Designing a minibinder for the phosphocarrier protein HPr

A histidine on a loop, just ahead of a helix, is the landmark of this site on the phosphocarrier protein HPr from Chloroflexota. The surface around it mixes arginines with alanines, leucines and a proline.

The target sequence is: MEERVVRIRHPLGLHARPAADFYRKTREFRSRITVRNISRRFSVELPVSPLNLLQLGAAQGHQVLIRAEGEDEREAVTALARLLDQLAAEE

The 94-residue starting binder is: SRRLLRYFRKVKSDFKAFLEALLEDSENAGSEVRKKAVKALSEFVNSEEDSEEATLRFFRKLRGAKSSVKGLVDYVDKQISHFKKEVRKIRASQ

This is the structural model for those sequences.
């Protein structure tokens, strides 16, 4: 099992297009992937889906925990963390 | 103006990408929240109207898809606030 915490720096948070990009990226891996907005009270770990990603309510400054379990778990968390990190650079 | 039209189309393009991903996700196909979200997104993405009012109407419908889930409501409220700020900024620059 591998995990990574990423801070969301984009003013819109984890919004429509990056949520779609994140979901599609998870499809490249065989690992079971979950996310959690650890900055929100009473947050829960969710399997990755487009709607669950918006439901995270991951706003600017929030920290998102990415967890992967499977044969490619390290590659998965690395790629997904990079994707969220690059979100702020695009704006 | 051309800047406003380009911005409204960018917003629609971002949500088109999200709708495409949502449609690929068969895991939650039976969810009432998903059904309402797909309906609101489809109406917005397929509309030929590229305007502030059409975009705000879409956000209000999306907000209503799961009014009992704080995360989605908070997300949509942030999107509305940001959208209104960007519209004001573009108008002020003209």

Every structure here is modeled, and every verdict on binding is computed rather than measured.

At the start, the binder's first helix lays Phe18 against target Ala16, Ala19, Pro50 and Leu54, while its acidic residues pair with target Arg17 and Arg24. From the fourth helix, binder Tyr75 meets the target's histidine, His15. Each variant is made from the working design, the best binder so far.

Does changing binder leucine 41 to alanine reduce binding? No, predicted binding holds. Neither side chain at this second-helix position keeps in contact with the target, which probably explains the tolerance. The substitution is not kept.

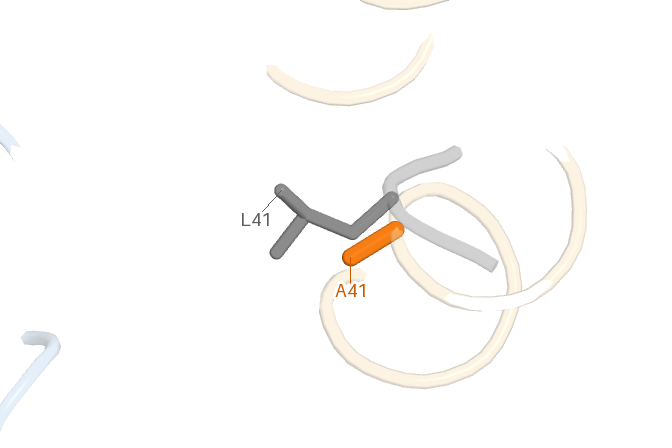
Leucine 41 to alanine, with the old side chain gray and the new one orange; target residues, blue in the close-ups, are too distant to appear here. Throughout, dashed lines are the polar contacts of just the one model drawn; the text follows the consensus of the predictions, so the two can differ.

Is phenylalanine 15 to tyrosine expected to enhance or reduce affinity? It is expected to enhance it, and this variant becomes the working design. Both rings rest against target Ala16 from the first helix, and the added hydroxyl shows no hydrogen bond to the target. Binder Ala37 newly meets target Leu51, but the contacts do not clearly explain the gain.

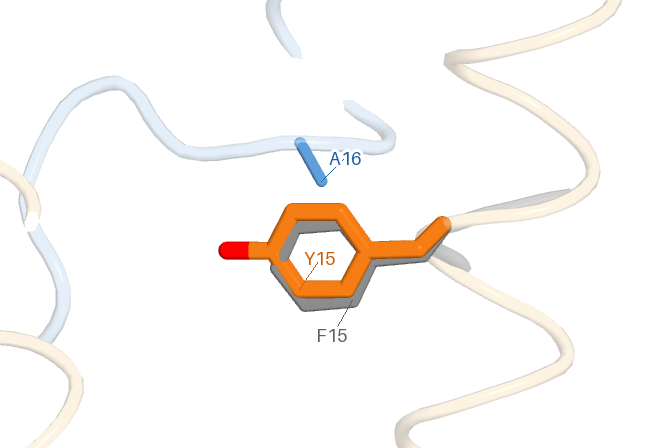
Phenylalanine 15 to tyrosine, beside target Ala16.

Compare a variant carrying alanine 17 to glutamate and arginine 34 to asparagine with the working design: which binds more tightly? Neither, by prediction, so the pair is dropped. Binder Glu17 still lies against target Arg17 and adds a salt bridge to target Arg24. However, the shorter Asn34 only grazes target Leu51, and binder Ser13 loses its backbone hydrogen bond to target Arg17. Gains and losses may cancel.

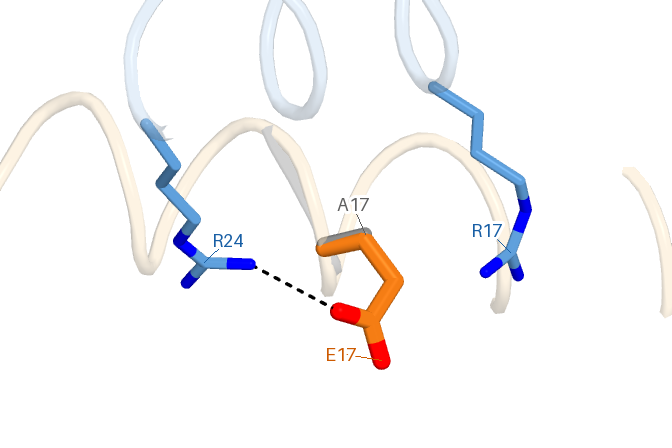
Alanine 17 to glutamate, with target Arg17 and Arg24.

Do alanine 21 to leucine and aspartate 25 to leucine reduce binding? Yes, predicted binding falls sharply, and neither is kept. Binder Leu21 reaches beyond target Ala20 to Tyr23, Arg24 and Pro50, while Leu25, in the following loop, retains contact with target Tyr23 and Pro50. Meanwhile binder Asp14 and Ala17 stop packing against target Arg17, and binder Phe18 leaves target Ala19. The added bulk may unseat the first helix, though neither substitution can be blamed alone.

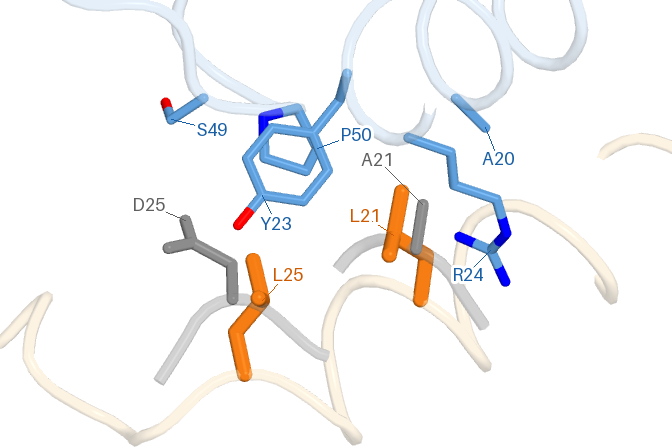
Alanine 21 to leucine and aspartate 25 to leucine, with target Ala20, Tyr23, Arg24 and Pro50.

Are aspartate 14 to glutamate and glutamate 24 to leucine expected to enhance or reduce affinity? They are expected to do neither, and the working design stands. These first-helix positions give up their salt bridges to target Arg17 and Arg24. Binder Glu14 still leans on target Arg17, and Leu24 gains a backbone hydrogen bond to target Arg27, which may partly compensate.

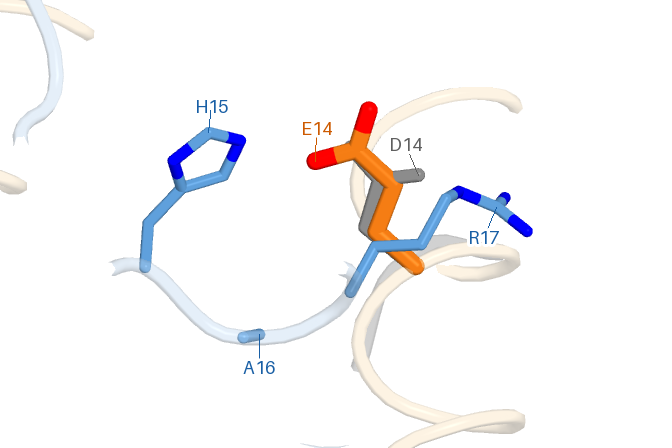
Aspartate 14 to glutamate, with target His15, Ala16 and Arg17.

Which binds more tightly, the working design or a variant with serine 13 to histidine and leucine 72 to alanine? The working design is predicted to, and it stays. Binder His13 keeps a hydrogen bond to target Arg17 but loses the backbone one. In the fourth helix, Ala72 only brushes target Leu54 and Gln55, as the leucine does at this stage. Target Leu51 also trades binder Phe18 and Ala37 for Val33 and Lys66. Either substitution could be responsible.

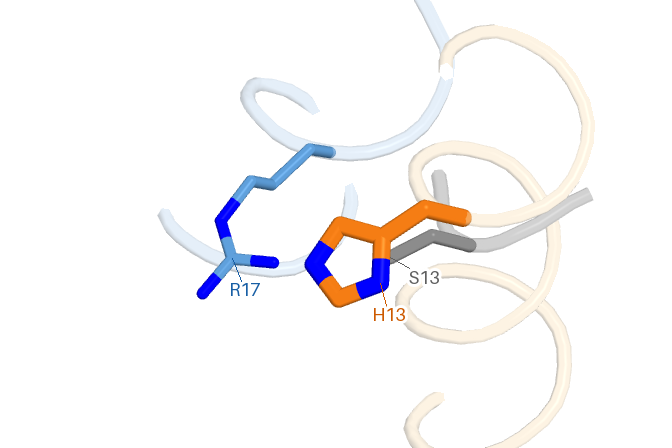
Serine 13 to histidine, beside target Arg17.

Do arginine 34 to histidine and lysine 66 to phenylalanine reduce binding? No, they increase predicted binding, and both enter the working design. In the binder's third helix, Lys66 has no lasting target contact, whereas Phe66 settles against target Leu51. Binder His34 largely gives up the arginine's contact with that leucine, and binder Leu72 now sits against target Leu54 and Gln55. Better nonpolar cover of this patch is a plausible cause, although the two substitutions are not tested separately.

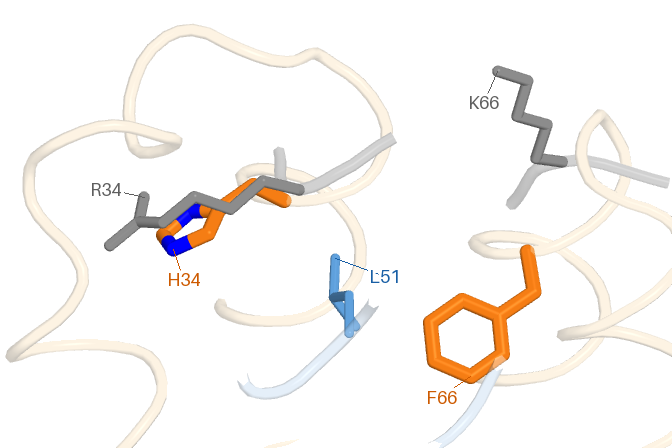
Arginine 34 to histidine and lysine 66 to phenylalanine, with target Leu51.

Is aspartate 14 to tyrosine expected to enhance or reduce affinity? Neither effect is expected, so aspartate stays. The ring lies against target His15 and Arg17 and removes a negative charge near target Glu91. Those benefits may be offset by losing both the salt bridge to target Arg17 and a hydrogen bond from binder Ser13 to the same arginine.

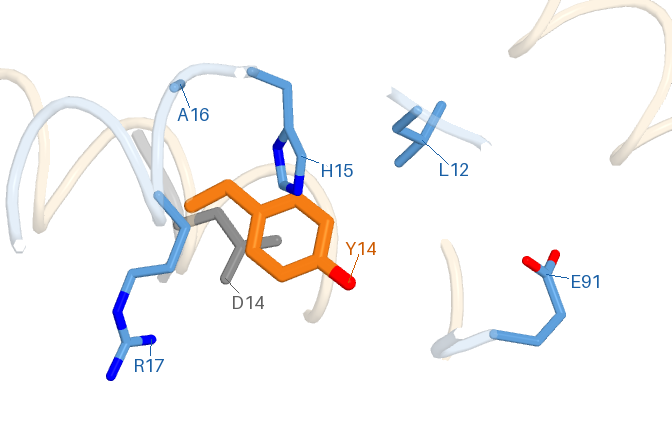
Aspartate 14 to tyrosine, with target His15, Arg17 and Glu91.

Compare the phenylalanine 18 to aspartate variant with the working design: which binds more tightly? The prediction favors the working design, which is retained. Binder Phe18 nestles among target Ala16, Pro50, Leu51 and Leu54, a surface that aspartate hardly reaches. A small charged group probably leaves this hydrophobic patch poorly filled and is costly to take out of water.

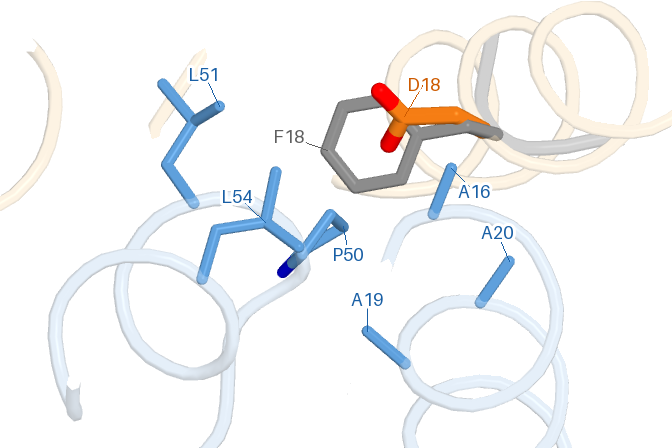
Phenylalanine 18 to aspartate, among target Ala16, Pro50, Leu51 and Leu54.

Do valine 69 to tryptophan and glutamine 79 to methionine reduce binding? No, modeled binding holds, and neither is adopted. On a binder loop, Trp69 meets target Gln55 just as valine does. In the fourth helix, Met79 skims target Leu12 and His15 much like glutamine. The more hydrophobic side chains find no new partners.

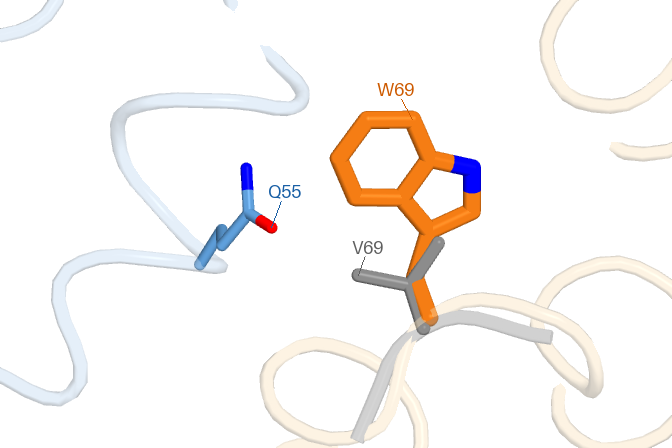
Valine 69 to tryptophan, beside target Gln55.

Are tyrosine 15 to arginine and leucine 72 to valine expected to enhance or reduce affinity? They are expected to reduce it greatly, and both are discarded. Binder Arg15 still touches target Ala16, but puts a positive charge against that nonpolar residue. The shorter Val72 keeps target Leu54 and Gln55 yet loses Leu51, which also slips away from binder Phe18. The charge, the thinner packing or both may be at fault.

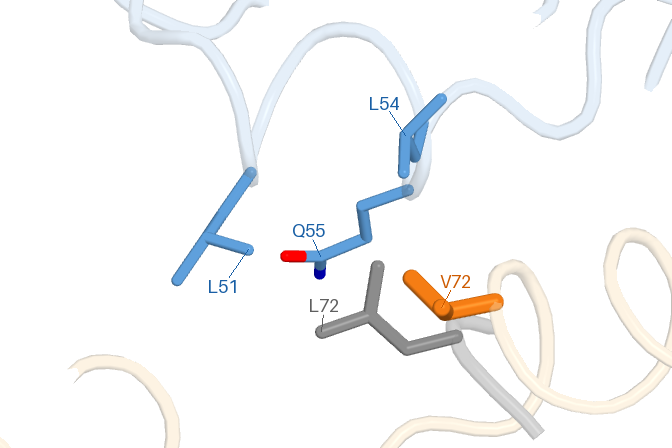
Leucine 72 to valine, with target Leu51, Leu54 and Gln55.

Which binds more tightly, the lysine 78 to phenylalanine variant or the working design? They look equivalent in the prediction, so lysine remains. This fourth-helix position goes from having no stable partner to resting on target Leu12. An extra contact on that target loop seems to be worth little.

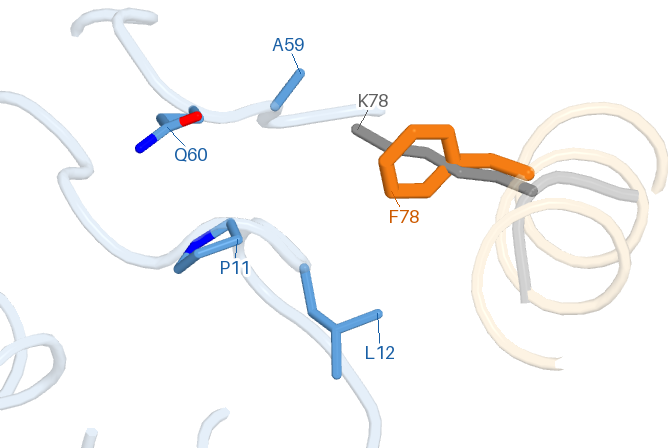
Lysine 78 to phenylalanine, with target Pro11, Leu12, Ala59 and Gln60.

Do phenylalanine 18 to methionine and leucine 22 to tyrosine reduce binding? Yes, the predicted loss is large, and the variant is set aside. Binder Met18 holds target Ala16 and Leu54 but loses Pro50 and Leu51, which Tyr22 touches just as leucine does. A flexible chain may fill the patch less well than a ring, or the tyrosine may crowd it; the pairing leaves this unresolved.

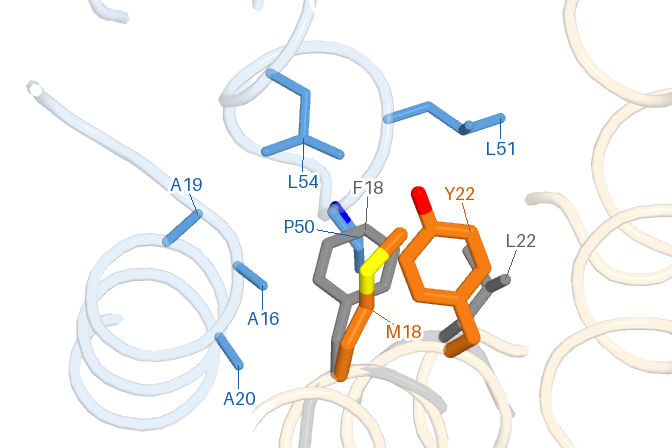
Phenylalanine 18 to methionine and leucine 22 to tyrosine, with target Ala16, Pro50, Leu51 and Leu54.

Is phenylalanine 18 to tyrosine expected to enhance or reduce affinity? It is expected to do neither, and phenylalanine stays. The ring still covers target Ala16, Pro50 and Leu54, trading its packing against target Leu51 for hydrogen bonds to the backbone of Pro50 and Leu51. Alongside the aspartate and methionine variants, this suggests that the aromatic ring is what suits the position.

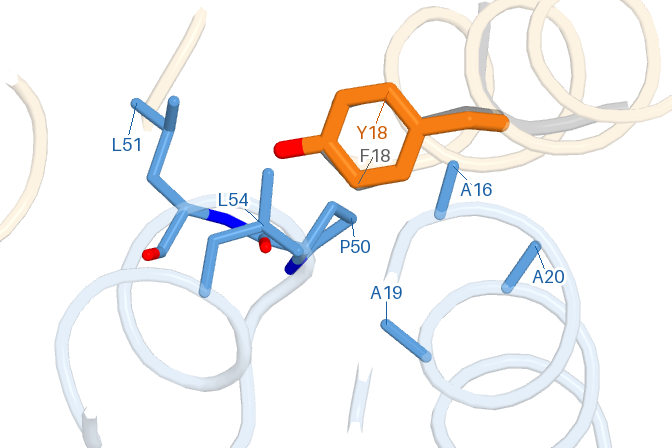
Phenylalanine 18 to tyrosine, among target Ala16, Pro50, Leu51 and Leu54.

Compare the glutamate 20 to aspartate variant with the working design: which binds more tightly? Neither has a predicted edge, so glutamate is kept. The shorter acid on the first helix scarcely reaches target Arg24, and the salt bridge disappears at no evident cost.

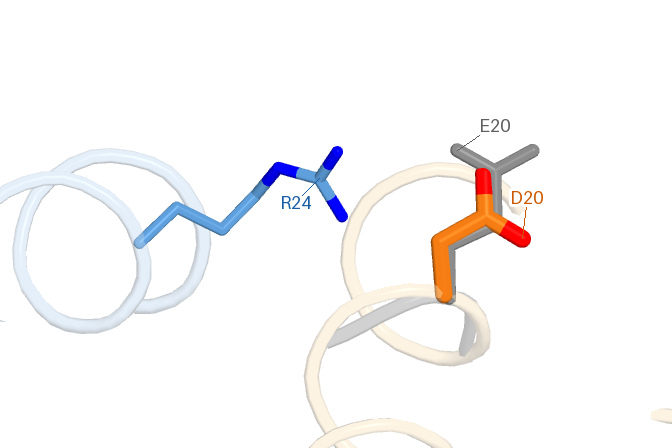
Glutamate 20 to aspartate, beside target Arg24.

Does glutamate 20 to lysine reduce binding? No, computed binding holds, and the working design is unchanged. Lysine also forfeits the salt bridge and makes only glancing contact with target Arg24. Since even a reversed charge is tolerated, this bridge appears dispensable, perhaps because binder Glu24 pairs with the same arginine.

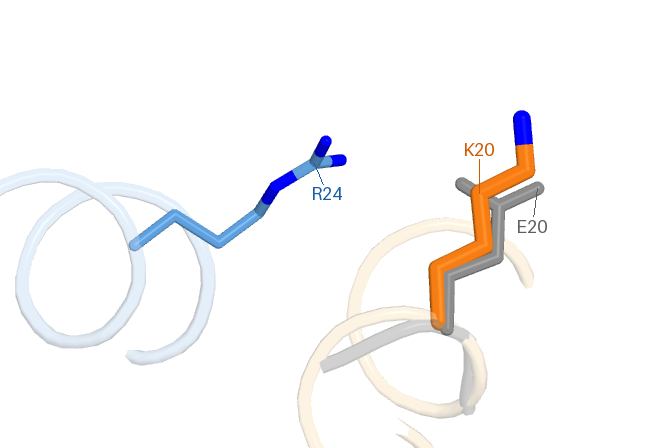
Glutamate 20 to lysine, beside target Arg24.

The best design overall carries phenylalanine 15 to tyrosine, arginine 34 to histidine and lysine 66 to phenylalanine. It is predicted to bind far better than the starting binder, and its interface is modeled with confidence.

Its sequence is: SRRLLRYFRKVKSDYKAFLEALLEDSENAGSEVHKKAVKALSEFVNSEEDSEEATLRFFRKLRGAFSSVKGLVDYVDKQISHFKKEVRKIRASQ

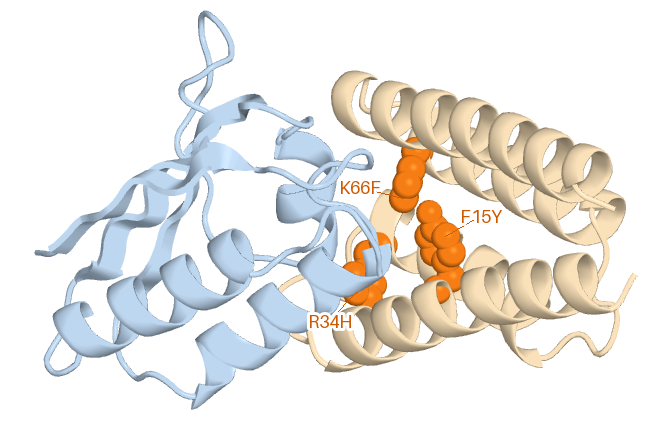
The whole final complex, with the target pale blue, the binder pale orange and the side chains that differ from the start as orange spheres.

Against this target, the predictions favor close hydrophobic cover of Ala16, Pro50, Leu51 and Leu54. On the binder, that means an aromatic ring at position 18, tyrosine at 15, phenylalanine at 66 together with histidine at 34, and leucines retained at 22 and 72. Binder Ser13 and Asp14 engage target Arg17, and Tyr75, which is never varied, covers target His15 and Leu54. The salt bridges tested appear replaceable, and larger nonpolar groups at binder positions 69 and 78 bring no predicted gain. The predictions argue against aspartate at binder position 18 and, on the evidence of paired substitutions only, against leucines at 21 and 25, His13 with Ala72, Arg15 with Val72, and Met18 with Tyr22.